The binder covers a stretch of a HAD family phosphatase where helices rich in tyrosine and phenylalanine meet loops bearing acidic side chains. The surface offers rings to pack against and charges of both signs to pair with.

Target sequence: MAGEGRGFRLRKDRREPMAKAVLFDCDGVLLDSEYQYLDSVSRYLRTLGREAGIEELAYLVGTDIRRITEQLKKDYHLEGYGTEELIRGQRALFYKEFYGEGKLSPMEGLVAFLDRLRAAGIRMAVASSSPQEYVDYVLGQLKIGEYFEFALGRENVQRAKPAPDLYLEAMRRLKILPHEAVVIEDSQNGVAAGLASGAYVIAYKGSVVRQDTSGAHRTVFSFQEIGVEELKKDL

The starting design is a helical minibinder of 77 residues: SRSERLLAMSDPEILVGMTIEELEELLEEVEEAYEEEEDPKLRKQLKEFITMLKLIIMDNKFGEEGKDGMASFILNK

In silico complex, binder last:
């Protein structure tokens, strides 16, 4: 090794090399809630005599229920229905499919990954742009709350993603430096928030509905691709 | 029982037809029942109902204000 020229054995001694914590987004990472929501819209449209697959509905990502409903009226020829009627129908079906015991499942491979992180002594927290009550509900239903030291919903910070505020607050509570944190995200805004916080950002693309995460330091399609020993070395 | 009567109202088809004021009044009643209920099974059901009501109320308030609602939390984050 002409060390300097090739420097390197140095992959290992870049310095403060070990992740001390993994910071998780909620939706699209812990569970495939976007898929579950779009599936409920698909089912609702079927009750109105329209067929729409998840792929056809994916363009609704990034908007709200009212805009979704106005777009559905155009795309599926529902102008004869009232907008509020359609909103109520969508809400009723989604609430029925999302709330209650057994309605939510963790993302495939997530629980095994959480086990590996815990066994390695890597700390964990959740940081989500969703309301605190929603995040708490999800963690309770997935039965994964005990893995996390805390979960931050939107109310805990001034600015939502893509501002780094949520991840910075999580780091502050864990008393860690940004280079000691790994962020796992599935969204464009979430990747931007993680990058702006100074954390190492892994884009998770195992959810059905995918976003532009091209700025992340690494991309994975399964939690099995994330080696715990790599996390400890590669920061 | 009070808990059982309140839990009968947890049908989403009923809840989506209620005004924000009616939902908030129901939430208060369910919260009171939860505080008094001693049966662990009923307490779990009441706690889940409280969570559902809070999220539905939040979703309705966002819709009236033109702000992000529940779909936005999940789809738009």

All structures here are computed, and the effect of each substitution is inferred from those predictions rather than measured. Each mutant is built on, and compared with, the best design so far, called the incumbent.

## Mutant 1: position 55

Problem: What does tyrosine in place of the binder's Leu55 do to target engagement?

Solution: Engagement is predicted to stay about the same. In helix 4, leucine rests against the target's Tyr99, Glu133 and Tyr134. The larger ring keeps both tyrosines and reaches Phe94 and Tyr95, but leaves Glu133, and contacts from the binder's Met70 and Leu75 slip. Gains and losses seem to cancel, and Leu55 stays.

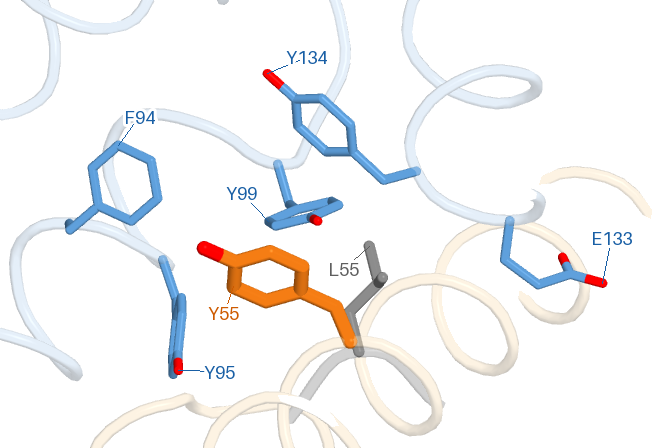
Tyrosine (orange) in place of Leu55 (gray), with target residues Phe94, Tyr95, Tyr99, Glu133 and Tyr134 in blue. Each close-up shows one of several predicted models, with close polar atoms joined by dashes; the description keeps to bonds found in a majority of the models.

## Mutant 2: position 51

Problem: Does arginine in place of Thr51 leave the target bound more firmly than the incumbent does?

Solution: No, about as firmly, the prediction says. This helix 4 threonine hydrogen-bonds to the target's Glu133 and touches Tyr137. Arginine could in principle pair with the glutamate, but keeps only the Tyr137 contact. New packing elsewhere may offset the loss. Thr51 is retained.

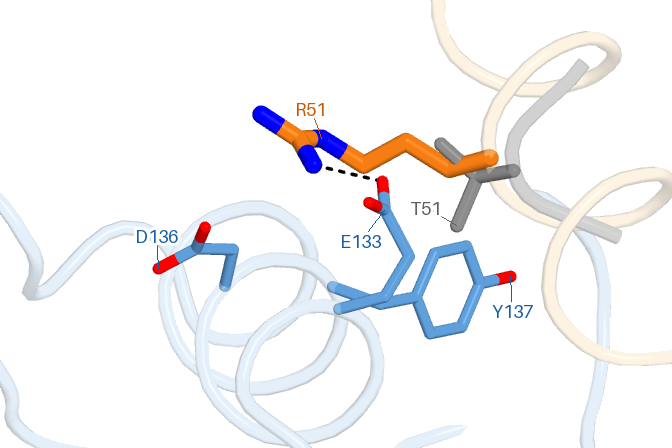
Arginine in place of Thr51, near the target's Glu133, Asp136 and Tyr137.

## Mutant 3: position 73

Problem: Is the mutant with tryptophan in place of Phe73 a weaker or stronger partner for the target?

Solution: Stronger, as modelled. Phenylalanine, in helix 5, meets only the target's Pro131, whereas tryptophan spans Ser130, Pro131 and Tyr134. The binder's Leu55 also reaches target Tyr137. The broader ring probably covers this patch more completely, and Trp73 is carried forward.

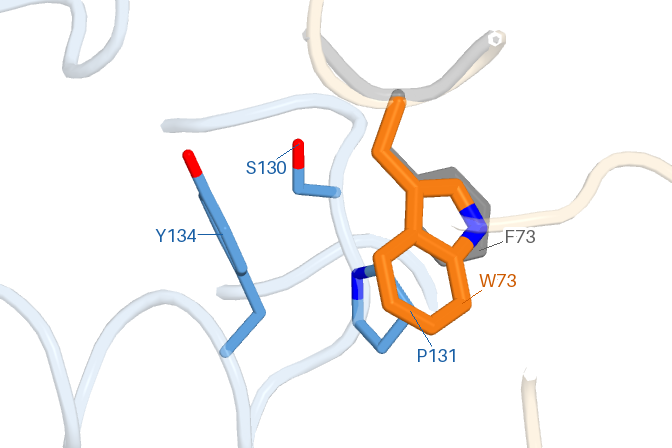
Tryptophan in place of Phe73, with the target's Ser130, Pro131 and Tyr134.

## Mutant 4: position 58

Problem: True or false: isoleucine in place of Met58 weakens binding.

Solution: False; predicted binding barely shifts. Both side chains reach from helix 4 to the target's Pro131, which appears content with either a flexible or a branched hydrophobic neighbour. Contacts come and go elsewhere to little net effect, and the incumbent stands.

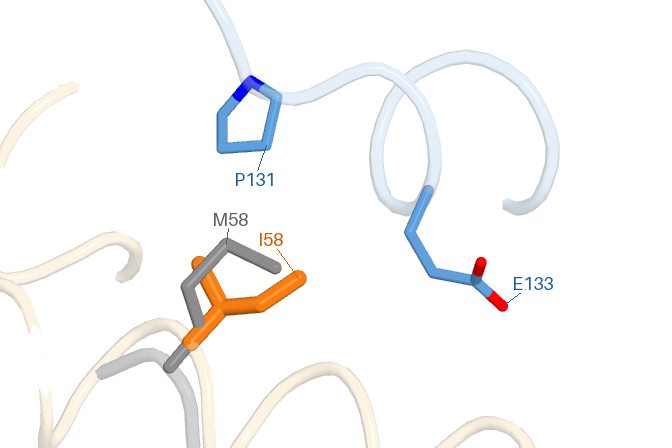
Isoleucine in place of Met58, beside the target's Pro131 and Glu133.

## Mutant 5: position 55 again

Problem: With Trp73 now present, is binding better with tyrosine in place of Leu55, or not?

Solution: It is predicted to be worse. Tyrosine hydrogen-bonds to the backbone of target Glu133 and Tyr134 but gives up leucine's contact with Tyr137. Meanwhile the binder's Met70 and Trp73 both lose touch with target Tyr134. A substitution that is neutral alongside Phe73 may be costly here because it disturbs the tryptophan's packing. Leu55 stays.

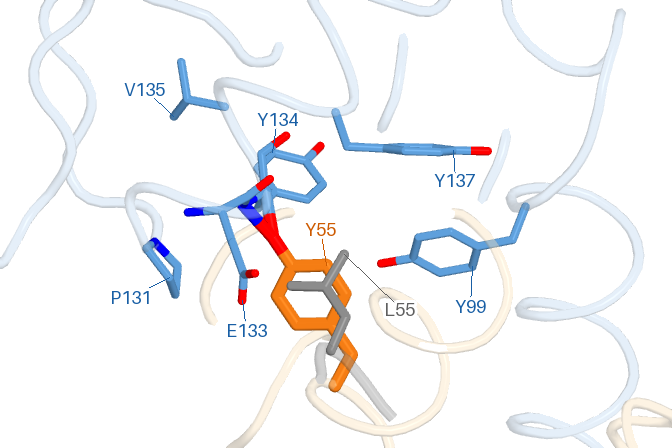
Tyrosine in place of Leu55, among the target's Tyr99, Glu133, Tyr134 and Tyr137.

## Mutant 6: positions 16, 70 and 72

Problem: Is it bad news for binding to put tryptophan in place of Val16, arginine in place of Met70 and histidine in place of Ser72?

Solution: No, the computed effect is neutral. In helix 2, Trp16 adds target Arg88 to valine's contacts. In helix 5, His72 settles against target Tyr37 and Arg91, where serine made little contact, but Arg70 abandons the aromatic cluster that methionine touched. These effects may offset one another, and none of the substitutions is kept.

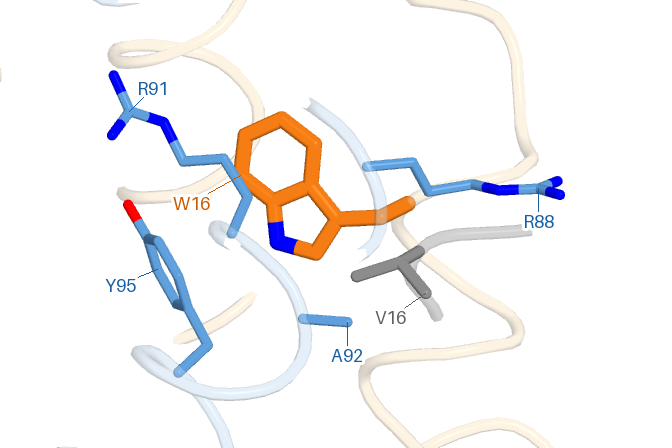
Tryptophan in place of Val16, with the target's Arg88, Arg91, Ala92 and Tyr95.

## Mutant 7: position 51 again

Problem: Predict the consequence of aspartate in place of Thr51 for target engagement.

Solution: Probably no change, by the computed result. In this incumbent, threonine lies against only the target's Tyr137, and aspartate does likewise. Since both charges are tolerated, the position seems to contribute little that is specific. Thr51 remains.

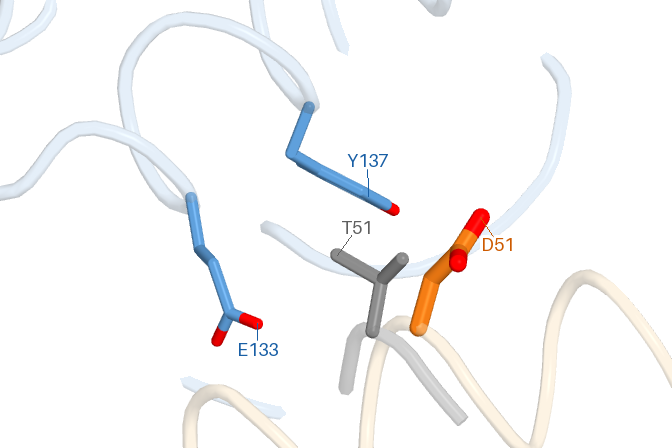
Aspartate in place of Thr51, near the target's Glu133 and Tyr137.

## Mutant 8: position 60

Problem: Is the target held more firmly with methionine in place of Asn60?

Solution: Yes, more firmly, in the prediction. The contacts do not explain why: this helix 4 asparagine only grazes the target's Arg91 and Tyr95, and methionine only grazes Arg91. A new contact between binder Pro12 and target Ala92 also appears in mutants that bring no gain. Met60 joins the incumbent.

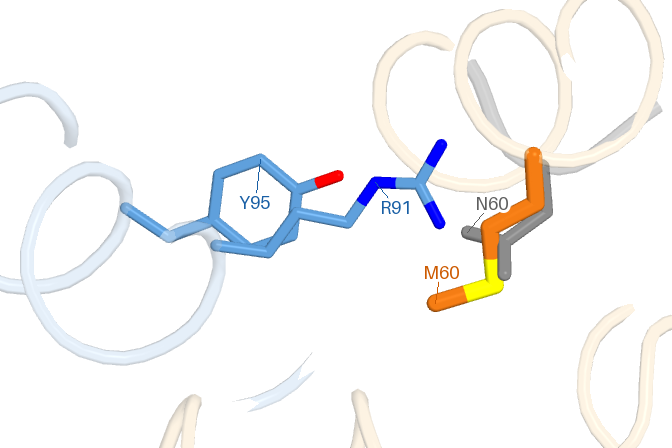
Methionine in place of Asn60, near the target's Arg91 and Tyr95.

## Mutant 9: position 73 again

Problem: Does tyrosine in place of Trp73 make a weaker or stronger partner?

Solution: A weaker one is predicted. Tyrosine still meets the target's Ser130 and Pro131, but lacks tryptophan's contact with Tyr134 and its backbone hydrogen bond to Ser130. The binder's Ala71 and Ile74 also shed contacts. As with phenylalanine, a single ring seems too small for the patch, so Trp73 stays.

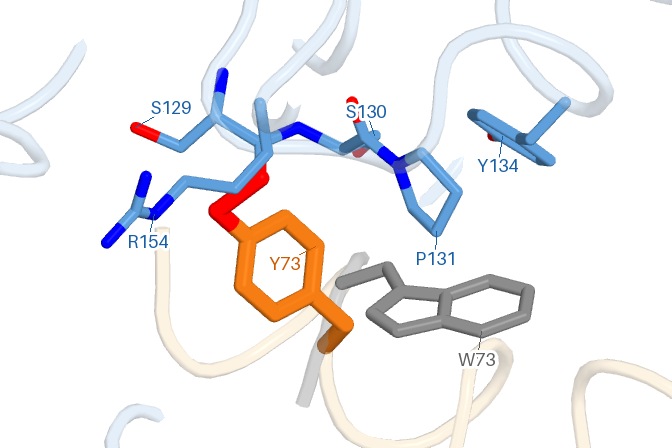
Tyrosine in place of Trp73, with the target's Ser130, Pro131 and Tyr134.

## Mutant 10: position 59

Problem: True or false: glutamate in place of Asp59 makes a weaker binder.

Solution: True, modelled binding weakens. From helix 4, aspartate makes a salt bridge and a backbone hydrogen bond with the target's Arg91, and hydrogen-bonds to Tyr95. Glutamate holds on to Tyr95 alone. The charge is the same, so the extra methylene probably carries the carboxylate out of position. Asp59 is retained.

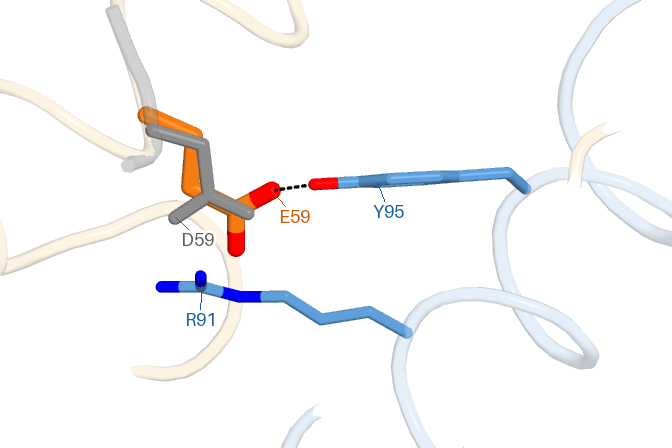
Glutamate in place of Asp59, with the target's Arg91 and Tyr95.

## Mutant 11: position 71

Problem: Is binding better with isoleucine in place of Ala71, or not?

Solution: No, it is expected to be worse. Alanine, in helix 5, fits against the target's Tyr37 and Ile65, while isoleucine meets only Tyr37. The binder's Trp73, Ile74 and Leu75 lose interactions too, suggesting that the added bulk nudges the helix out of its seat. Ala71 stays.

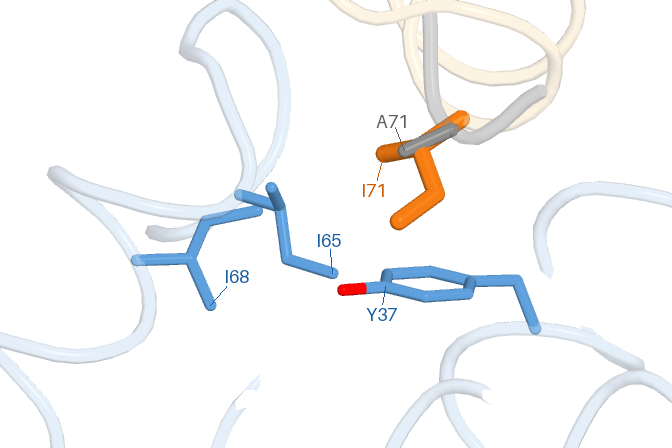
Isoleucine in place of Ala71, beside the target's Tyr37, Ile65 and Ile68.

## Mutant 12: positions 52, 58 and 62

Problem: Is it bad news to combine histidine in place of Met52, isoleucine in place of Met58 and aspartate in place of Phe62?

Solution: No, good news: predicted binding rises. All three lie in helix 4. His52 keeps methionine's contact with target Tyr99 and adds Tyr137, while Ile58 stays on target Pro131. Asp62 forms a salt bridge with target Arg154, where phenylalanine had no lasting partner. Ile58 alone is neutral in an earlier incumbent, which points toward the other two without separating them. All three are carried forward.

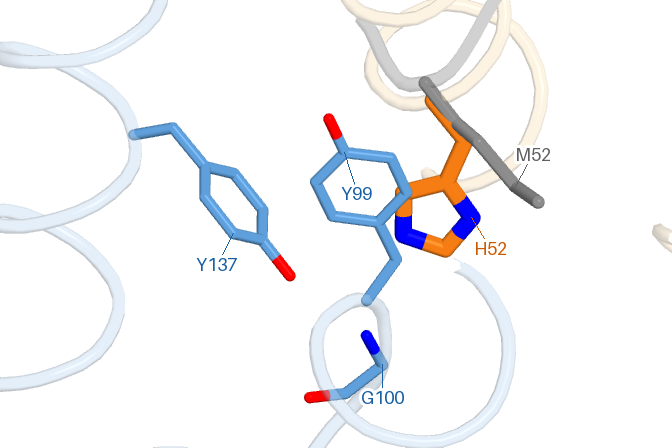
Histidine in place of Met52, with the target's Tyr99, Gly100 and Tyr137.

## Mutant 13: position 62

Problem: What follows for target engagement from glutamate in place of Asp62?

Solution: No real change is predicted. Either acid forms the salt bridge with the target's Arg154, so this pairing appears more forgiving of length than the one at binder position 59. The incumbent keeps Asp62.

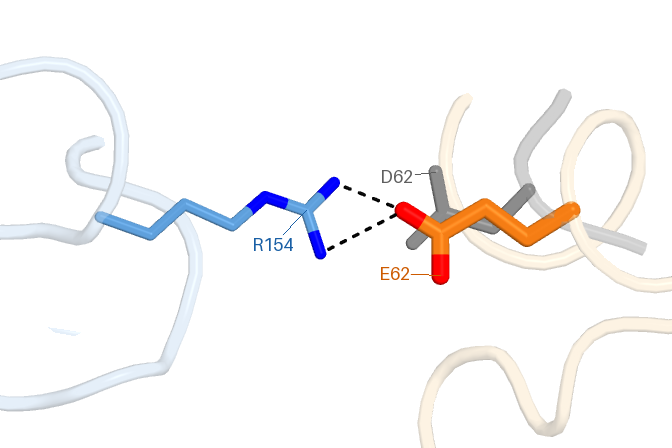
Glutamate in place of Asp62, with the target's Arg154.

## Mutant 14: position 59 again

Problem: Does valine in place of Asp59 hold the target more firmly than the incumbent does?

Solution: No, less firmly, as computed. Valine can form neither the salt bridge to the target's Arg91 nor the hydrogen bond to Tyr95, and merely brushes both. The binder's Met70 and Ile74 also lose some aromatic contacts. Together with the glutamate result, this suggests that both charge and reach matter. Asp59 stays.

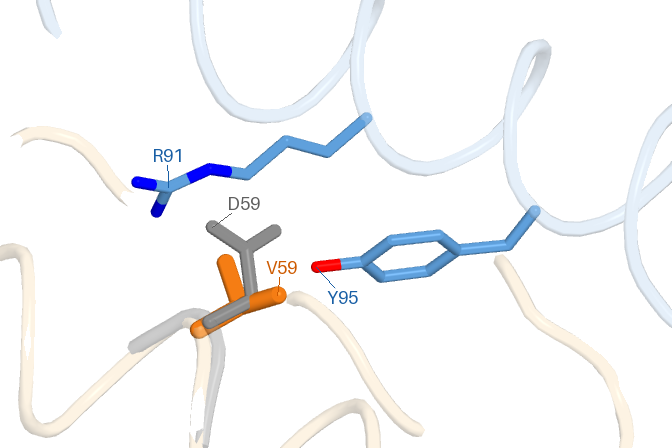
Valine in place of Asp59, near the target's Arg91 and Tyr95.

## Mutant 15: position 77

Problem: Is the binder a weaker or stronger partner with arginine in place of Lys77?

Solution: Apparently neither, in the prediction. The lysine at the binder's tail forms salt bridges with the target's Asp25, Glu34 and Asp186 and hydrogen-bonds to the backbone of Asp27. Arginine trades all this for a backbone hydrogen bond with target Ser187. The contacts leave it unclear why that costs so little. Lys77 remains.

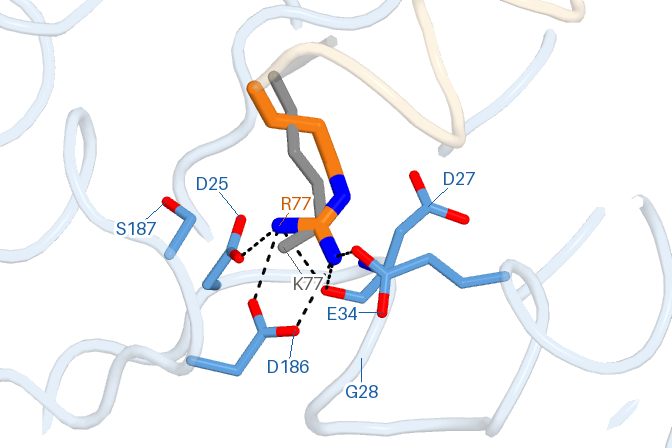
Arginine in place of Lys77, among the target's Asp25, Asp27, Glu34, Asp186 and Ser187.

## Mutant 16: position 17

Problem: True or false: serine in place of Gly17 loosens the hold on the target.

Solution: False; modelled binding hardly moves. Both residues only skim the target's Arg88 from helix 2, so a small side chain at this edge probably has little to gain or disturb. Gly17 stays.

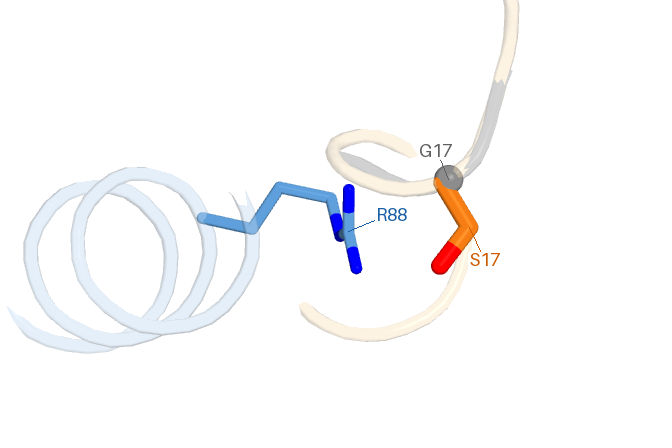
Serine in place of Gly17, near the target's Arg88.

## Mutant 17: positions 54, 71 and 73

Problem: Is binding better with arginine in place of Lys54, tryptophan in place of Ala71 and isoleucine in place of Trp73, or not?

Solution: It is predicted to be worse. In helix 4, Arg54 touches target Glu133 just as lysine does. Trp71 keeps alanine's partners and adds target Gln90, Arg91 and Phe94, but Ile73 exchanges target Pro131 and Tyr134 for Ser130 alone. The binder's Ile56 and Met70 also lose aromatic contacts. Earlier mutants cast suspicion on both helix 5 substitutions, though neither is isolated here. The incumbent stands.

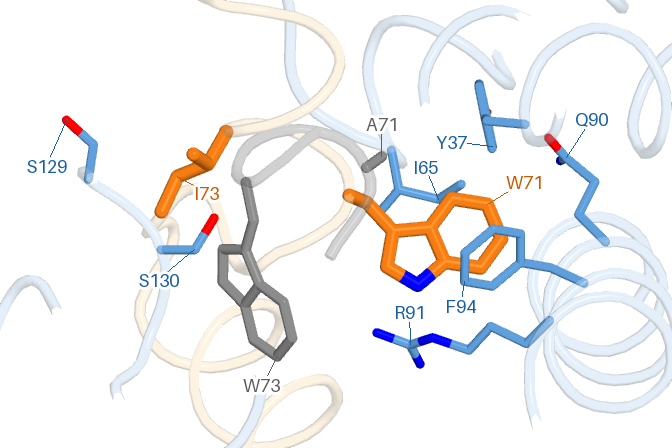
Tryptophan in place of Ala71 and isoleucine in place of Trp73, with the target's Tyr37, Ile65, Gln90, Arg91, Phe94 and Ser130.

## What the target wants

The best design overall is mutant 12: SRSERLLAMSDPEILVGMTIEELEELLEEVEEAYEEEEDPKLRKQLKEFITHLKLIIIDMKDGEEGKDGMASWILNK

It differs from the start at His52, Ile58, Met60, Asp62 and Trp73, and is predicted to bind far better, with a confidently modelled interface.

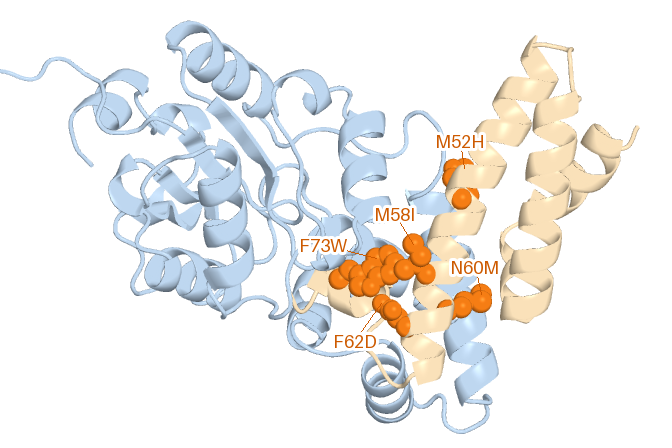
The final complex, with the target in pale blue, the binder in pale orange and the side chains that differ from the start as orange spheres.

The predictions favor an interface carried by binder helices 4 and 5. In helix 5, they prefer a broad tryptophan at 73, over the target's Pro131 and Tyr134, and a small alanine at 71, against Tyr37 and Ile65. The binder's Met70, Ile74 and Leu75 supply the surrounding hydrophobic packing, though none is tested alone.

In helix 4, they favor leucine at 55, among the target's tyrosines, and a short acid at 59 to engage target Arg91 and Tyr95. Histidine at 52 and an acid of either length at 62, facing target Arg154, are favored as part of a combination. Methionine is preferred at 60 for reasons the contacts do not reveal.

Binder positions 17, 51, 58 and 77 tolerate the substitutions tried. The predictions argue against a smaller side chain at 73, added bulk at 71, a longer or uncharged residue at 59, and tyrosine at 55 when Trp73 is present.